Designing a minibinder against TsaE

The target was the tRNA threonylcarbamoyladenosine biosynthesis protein TsaE from Planctomycetota.

Target sequence: MNELTIDAVDLPRLTGLAEALVQTMPRQLVIGMVGTLGAGKTTMTQQIAAALGLDPAEVTSPTFNLLSSYRGAQRGQSIELHHLDAYRLADEDEFLELGVEELFEAENSWVIIEWADRVAAVMPPATLWIELDLHSGAMGDGSTEPDAPARLVTMRTDDFDLGQALDELQA

Starting binder sequence: SRNRFFLNFAKILAAIVAAQLGLEVGEIRPRRFEDDGDVYLILNLVEDEARAVAVVRQEAPNRLRLRILPPQ

A model of the two together, with the target as the first chain:
């Protein structure tokens, strides 16, 4: 599992990360969002949607409906965004009954699952895991209270080649 | 490079830093340093090689930590 940790991510940096993902990631992608309530999973999803040309205010947590789907654009070409929330699912079987396996394999499709750790056993191996943690950067400075808390963002994937980025920069 | 995920990860690092600073990705140059067994990448401005804007530390063979530096 290759891992990148980004310190002190505030809202502008979260927007930048979302834009970077949309600019650089494949047209077929599954993202598993992990973090406590209020950590920014829905906010991150809204920033990704905005980078895909959608109105972020129209992209809300699909907790009641479990799945919401949208049509945006990535690098000038139409793409589907599927937003799921696993919080209220009883088990992995309920998740699979939504038909998500077809979405995982669909061309020109991004799938974002909030609370994806609840369904980790059925997530694709190529999932990009994004964990948002409010604990880092929110501590230690008594003057940070008025500002939005900074986050520790950790991205994880089983893609072997993500670990080679540092080595190639040596050349 | 031969792997799309690898290219996208390096691009994500550069894109995050560029977005924070209002720059294009090509305005940032990574430079490798090794100090006391630790490996770092220092991302500098192309236009001013003395100005570091981000640091990447390799904490383990498969683990990186990115810190965007405060404005000078």
């Amino acid at each position: 599992m290759n891992e990148l940790t980004i310190d002190a991510v505030d809202l502008p940096r979260l927007t930048g990360l979302a834009e970077a993902l949309v600019q650089t990631m494949p047209r077929q992608l599954v993202i598993g969002m992990v973090g406590t309530l209020g950590a920014g999973k829905t906010t991150m999803t809204q920033q990704i949607a905005a980078a895909l040309g959608l109105d972020p205010a129209e992209v809300t947590s699909p907790t009641f409906n479990l799945l919401s789907s949208y049509r945006g654009a990535q690098r000038g070409q139409s793409i589907e965004l599927h937003h799921l929330d696993a919080y209220r699912l009883a088990d992995e079987d309920e998740f699979l009954e939504l038909g998500v396996e077809e979405l995982f394999e669909a061309e020109n499709s991004w799938v974002i699952i909030e609370w994806a750790d609840r369904v980790a056993a059925v997530m694709p191996p190529a999932t990009l895991w994004i964990e948002l943690d409010l604990h880092s950067g929110a501590m230690g400075d008594g003057s940070t209270e008025p500002d939005a808390p900074a986050r520790l963002v950790t991205m994880r994937t089983d893609d072997f080649d993500l670990g080679q980025a540092l080595d190639e920069l040596q050349a | 490079s031969r792997n799309r995920f690898f290219l996208n990860f390096a691009k994500i690092l550069a894109a995050i830093v560029a977005a924070q600073l209002g720059l294009e990705v090509g305005e940032i140059r990574p430079r490798r340093f090794e100090d006391d067994g630790d490996v770092y990448l220092i991302l500098n401005l192309v236009e001013d090689e003395a100005r570091a804007v981000a640091v990447v530390r390799q904490e383990a063979p498969n683990r990186l930590r990115l810190r965007i530096l405060p404005p000078q």

All structures and binding effects described here were computed, and experiments would be needed to confirm them.

1. The first candidate carried V39D, A50R, L64W and I68M, and scored about level with its parent, the starting design. On the binder's fourth strand, Trp64 kept the backbone hydrogen bonds to target Glu3 and Thr5 and extended its contacts from Leu166 to Leu4, Leu162 and Gly163. Binder Phe9, however, lost target Leu4. None of the mutations was carried forward.

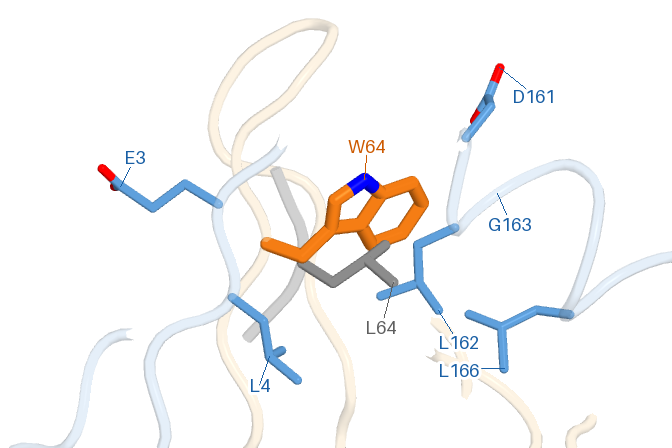
L64W near target Leu4, Leu162 and Leu166, with the old side chain gray, the new one orange and target residues blue. Dashes in these pictures mark polar contacts in a single prediction; some don't hold up in repeat predictions, and the text doesn't count them.

2. F6M, I12S, V17L and L64W together were predicted to strengthen binding greatly. The binder shifted, and two previously idle positions on its first helix engaged the target: Met6 met Leu4, Met155, Phe160 and Leu162, while Leu17 reached Arg13. Ser12 traded isoleucine's contact with target Met25 for Ala20 and a hydrogen bond to Gln23, and Trp64 added target Leu162 and Gly163. Covering more hydrophobic surface plausibly helped, though no mutation could be credited alone. This candidate became the parent.

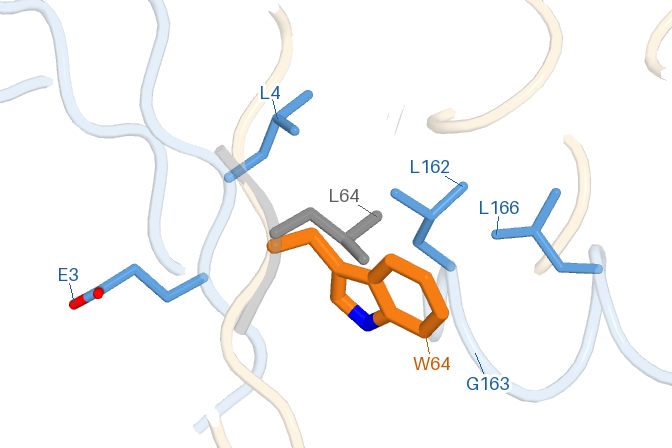
L64W beside target Leu162, Gly163 and Leu166.

3. With R2L, F5D, M6Y and L17G, computed binding fell sharply, and the binder could not be placed reliably. In the parent, Arg2 had formed a salt bridge with target Asp159, and Phe5 had rested against target Met25, Pro26 and Phe160. Removing that bridge and putting a charge beside a nonpolar patch may both have hurt, as may a helix-weakening glycine.

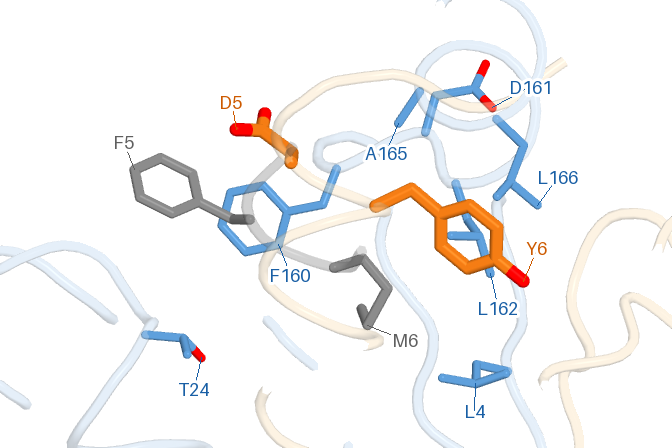
M6Y and F5D laid onto the parent's pose, near target Leu4, Thr24, Phe160 and Leu162.

4. The calculation strongly disfavored R2F, F9A and N62I, giving no dependable model of the complex. From the first helix, the parent's Phe9 had filled a hydrophobic pocket lined by target Leu4, Ile6, Leu17, Ala20, Leu21, Met25 and Met155. Alanine would probably leave much of it empty, and the charge at binder position 2 was gone again.

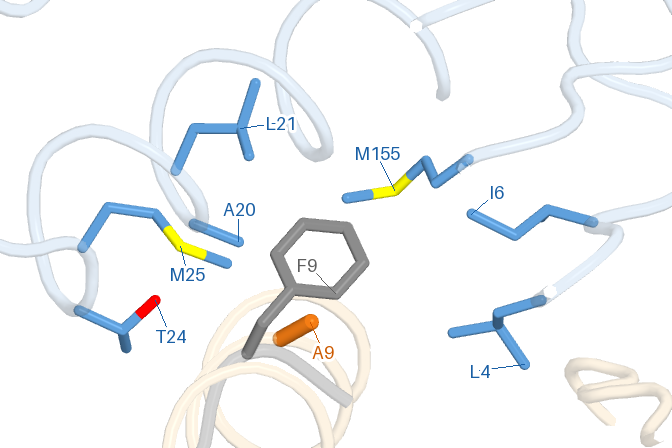
F9A laid onto the parent's pose, among target Leu4, Ile6, Leu21, Met25 and Met155.

5. A candidate with R2I, F5L and S12E scored below the parent. Binder Ile2 still touched target Asp159 but could not pair with its charge, and the smaller Leu5 no longer reached target Met25. Binder Glu12 lay against target Ala20, Gln23 and Thr24 without serine's hydrogen bond. These losses may have added up.

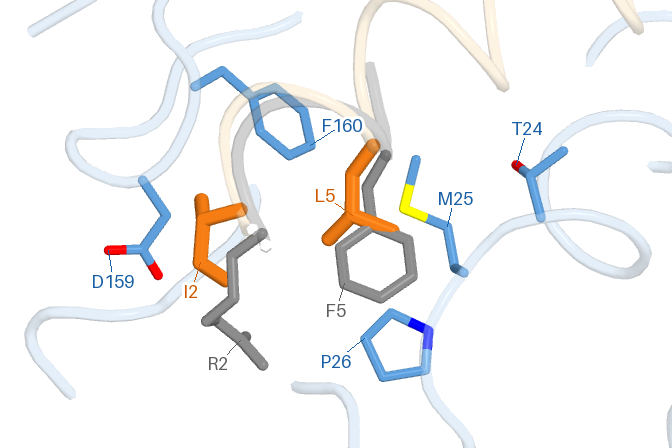
F5L and R2I beside target Met25, Pro26, Asp159 and Phe160.

6. L13M, L17Q, R32K and R63E were predicted to be very harmful as a set. Binder Arg63 had formed a salt bridge with target Glu3, so glutamate likely replaced attraction with repulsion. Binder Lys32, though still positive, lost arginine's bridge to target Asp167. On the helix, Met13 gave up target Ile6, and Gln17 only grazed target Arg13.

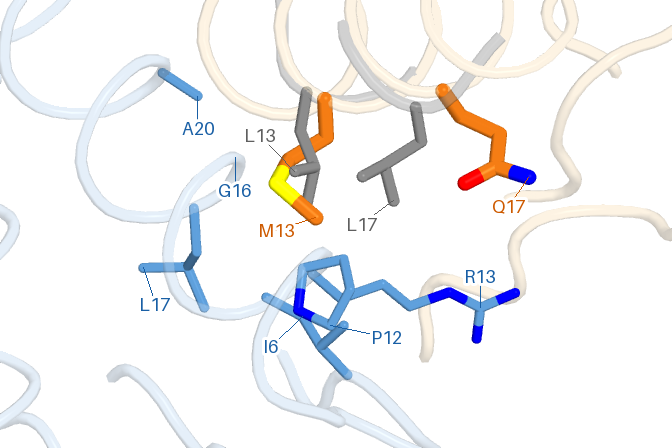
L13M and L17Q near target Ile6, Arg13, Leu17 and Ala20.

7. Combining F5L, L7H, I16Q and R65E sent computed binding far down and left the binder's placement uncertain. The parent's Leu7 had touched target Leu162, Ala165 and Leu169, and its Ile16 had covered target Gly16, Glu19 and Ala20. Polar replacements presumably suited these largely nonpolar surfaces poorly, while R65E reversed a charge that had paired with target Asp7.

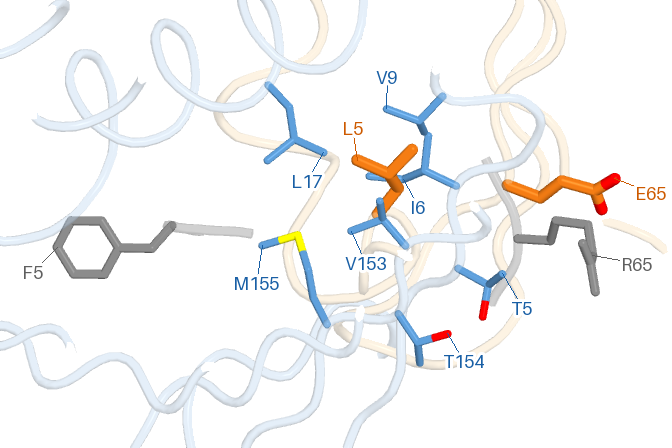
F5L and R65E laid onto the parent's pose, with target Thr5, Ile6, Leu17 and Met155.

8. The next candidate, with R2K, R4M, F9L and N62F, scored far below the parent. Binder Lys2 preserved the salt bridge to target Asp159, while Met4 and Phe62 settled against target Ala165 and Asn2, respectively. Binder Leu9 stayed in the pocket but no longer reached target Leu4 or Ile6, suggesting that incomplete filling outweighed the peripheral gains.

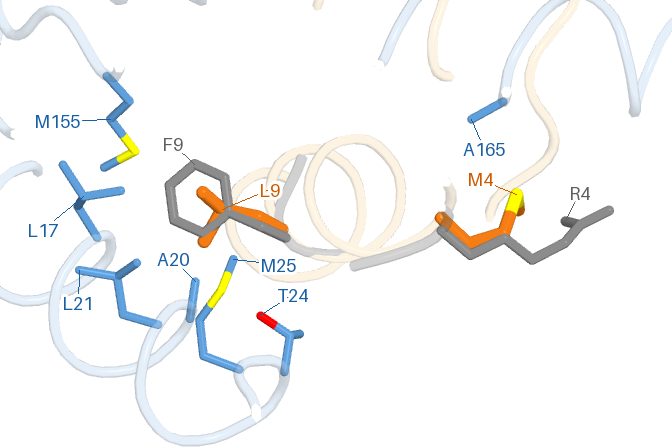
F9L and R4M with target Leu17, Leu21, Met25, Met155 and Ala165.

9. F5H, F9Y and L17I were predicted to weaken binding greatly, and the binder docked differently. Its Tyr9 lost most of the pocket and lay against target Met25, Thr157, Asp159 and Phe160. Binder His5 moved to target Gln28, and Ile17 to target Leu4 and Leu169. Burying tyrosine's hydroxyl may have been costly, although the rearrangement obscured individual effects.

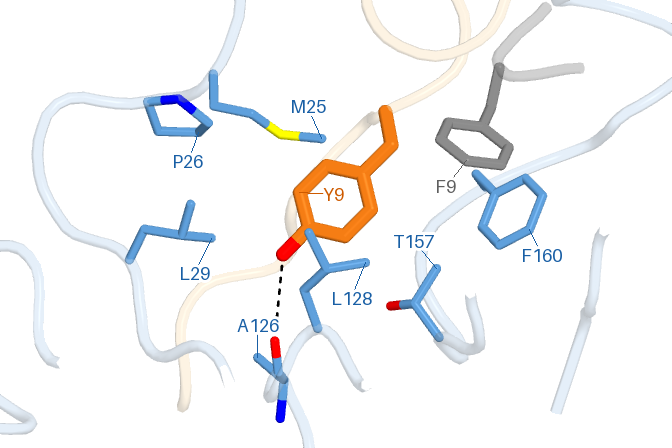
F9Y near target Met25, Thr157 and Phe160, with the parent laid onto the new pose.

10. R2L, F9Y and Q20F were heavily disfavored by the calculation. In a shifted complex, binder Tyr9 again left the pocket, now hydrogen bonding to the backbone of target Asp159, consistent with a hydroxyl that needed a polar partner. Binder Leu2 lost the salt bridge, and Phe20 exchanged glutamine's hydrogen bond to the target's Pro12 backbone for contacts with its Ile6, Arg13 and Leu17.

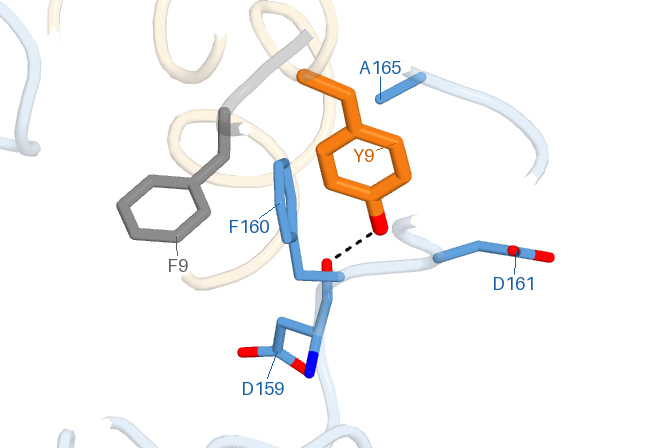
F9Y near target Asp159, Phe160 and Asp161, with the parent laid onto the new pose.

11. With A10L, P30V and L66F, computed binding went up. Binder Ala10 had made no lasting contact, whereas leucine reached from the helix to target Leu4 and Leu162. On the strands, Val30 kept target Leu169 and added a backbone hydrogen bond to Gln170, while Phe66 retained leucine's contacts with target Thr5 and Ile6. Binder Tyr40 also gained target Leu166. Fuller hydrophobic packing may explain the joint gain, and this candidate became the parent.

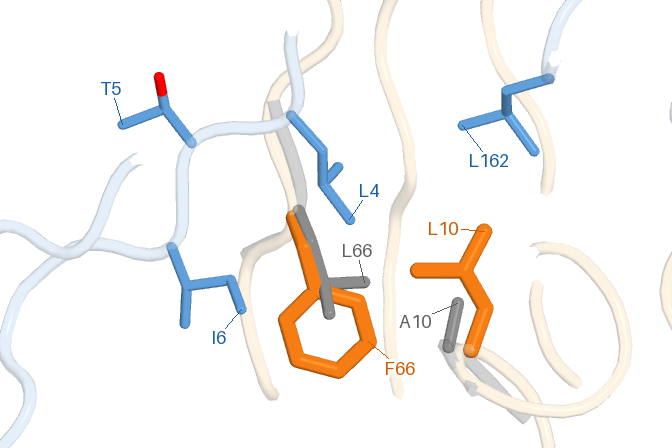
L66F and A10L beside target Leu4, Thr5, Ile6 and Leu162.

12. A candidate bearing L7A, V56A, R63E and F66M scored far below the new parent, with no trustworthy bound arrangement. Shortening binder Leu7 probably sacrificed its contact with target Leu169, and Glu63 again put a negative charge where the parent had faced target Glu3.

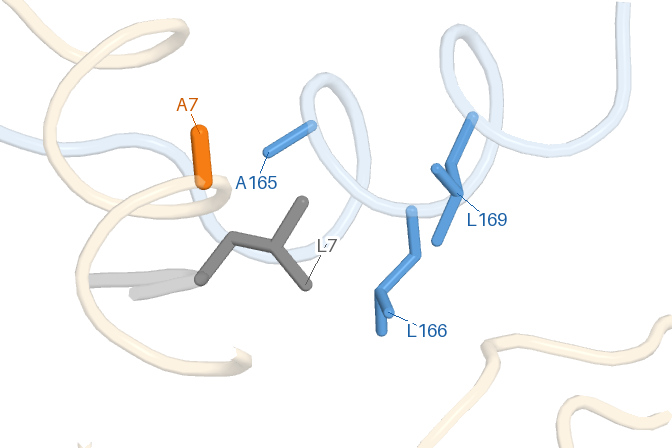
L7A laid onto the parent's pose, near target Ala165, Leu166 and Leu169.

13. F5I, Q20I, W64M and I68W brought a steep drop in computed binding. Binder Met64 kept the strand pairing but lost tryptophan's contacts with target Leu4 and Gly163. On the helix, Ile5 lost target Met25, and Ile20 could not hydrogen bond to target Pro12. New hydrogen bonds from binder Trp68 and Phe66 to the backbone of target Asp7 apparently did not compensate.

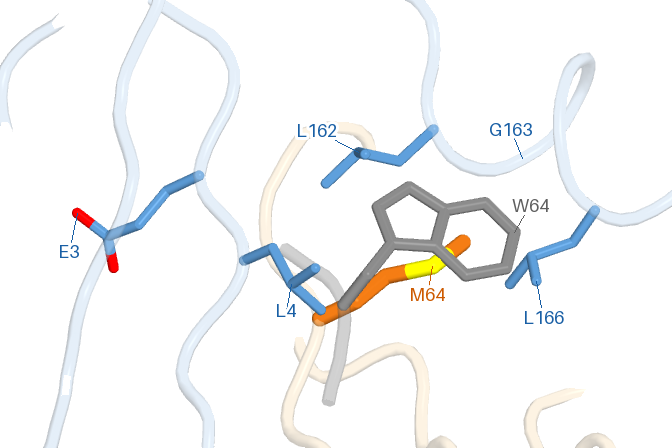
W64M beside target Leu4, Leu162, Gly163 and Leu166.

14. Together, R4Q, M6F, Y40W and F66L were predicted to be harmful. Binder Tyr40, on the second strand, had touched target Leu166 and hydrogen bonded to Asp167, and tryptophan did neither. Binder Phe6 gained target Leu4 and Leu162 but lost Met155. Leu66 kept the same target partners, so positions 40 and 6 seemed likelier causes.

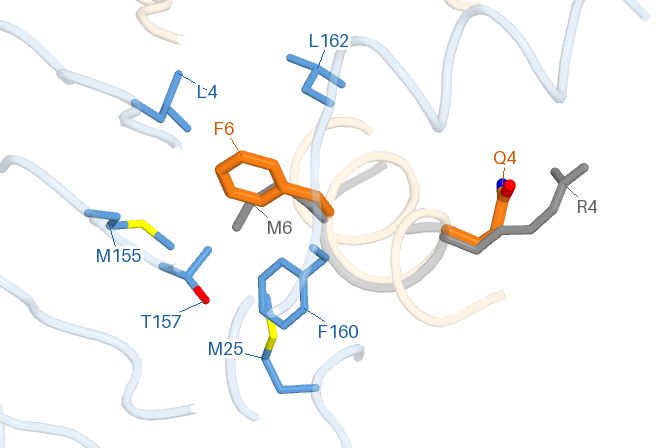
M6F and R4Q with target Leu4, Met155, Phe160 and Leu162.

15. F5I, K11W and A15S were predicted to weaken binding severely. Yet binder Ile5 kept target Met25 and Pro26 and added Phe160, and positions 11 and 15 made no stable contact before or after. Binder Met6 lost target Met155, but the contacts did not explain so large a drop.

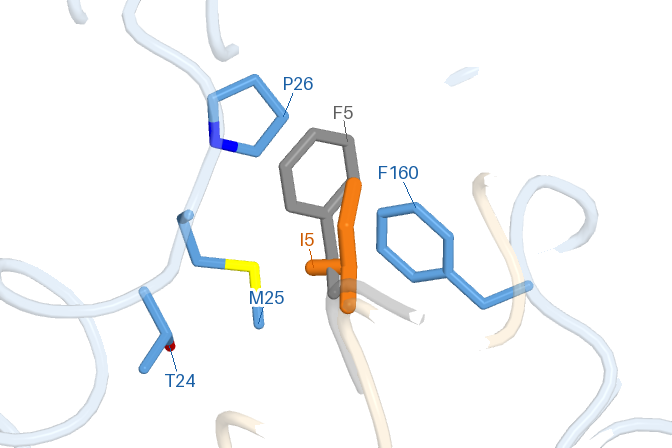
F5I beside target Thr24, Met25, Pro26 and Phe160.

16. For N3H, L7E, F9L and I16A, computed binding went down markedly. Binder Leu9 lost target Leu4, Ile6 and Leu17, again suggesting an underfilled pocket, and Ala16 lost target Glu19 and Ala20. Binder Glu7 sat near target Glu168, where like charges probably repelled. His3 of the binder hydrogen bonded to that glutamate but gave up asparagine's bonds to target Asp161 and Gln164.

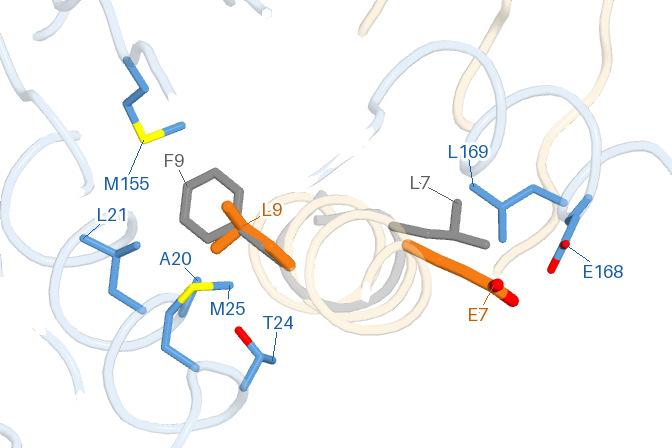
F9L and L7E with target Leu21, Met25, Met155, Glu168 and Leu169.

Candidate 11 was the best design overall. Carrying F6M, A10L, I12S, V17L, P30V, L64W and L66F, it scored far above the starting binder, and its interface was predicted with confidence.

Final binder sequence: SRNRFMLNFLKSLAAILAAQLGLEVGEIRVRRFEDDGDVYLILNLVEDEARAVAVVRQEAPNRWRFRILPPQ

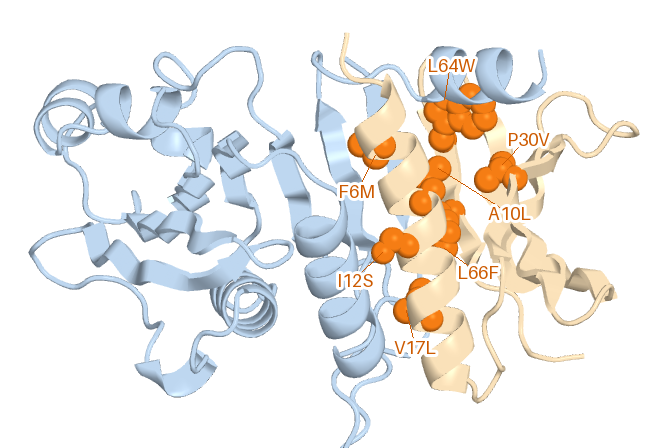
The whole final complex, with the target pale blue, the binder pale orange and side chains that differ from the start as orange spheres.

Against TsaE, the predictions favored a helix with a broad hydrophobic face, beside a strand whose backbone paired with target Glu3 and Thr5. Binder Phe9 filled the central pocket, supported by Phe5, Met6, Leu7, Leu10, Leu13 and Ile16. On the strand, aromatic Trp64 covered target Leu4, Leu162 and Leu166, and a hydrophobic residue at position 66 met target Ile6.

Around that core, the calculation favored binder arginines at positions 2, 32, 63 and 65, facing target Asp159, Asp167, Glu3 and Asp7, respectively. Binder Asn3, Ser12, Gln20 and Tyr40 supplied hydrogen bonds. It disfavored candidates that shrank Phe9 or gave it a hydroxyl, replaced Phe5, put small or polar residues at positions 7 and 16, or set glutamate opposite the target's acidic residues. Because mutations always came in groups, each of these preferences remained an inference.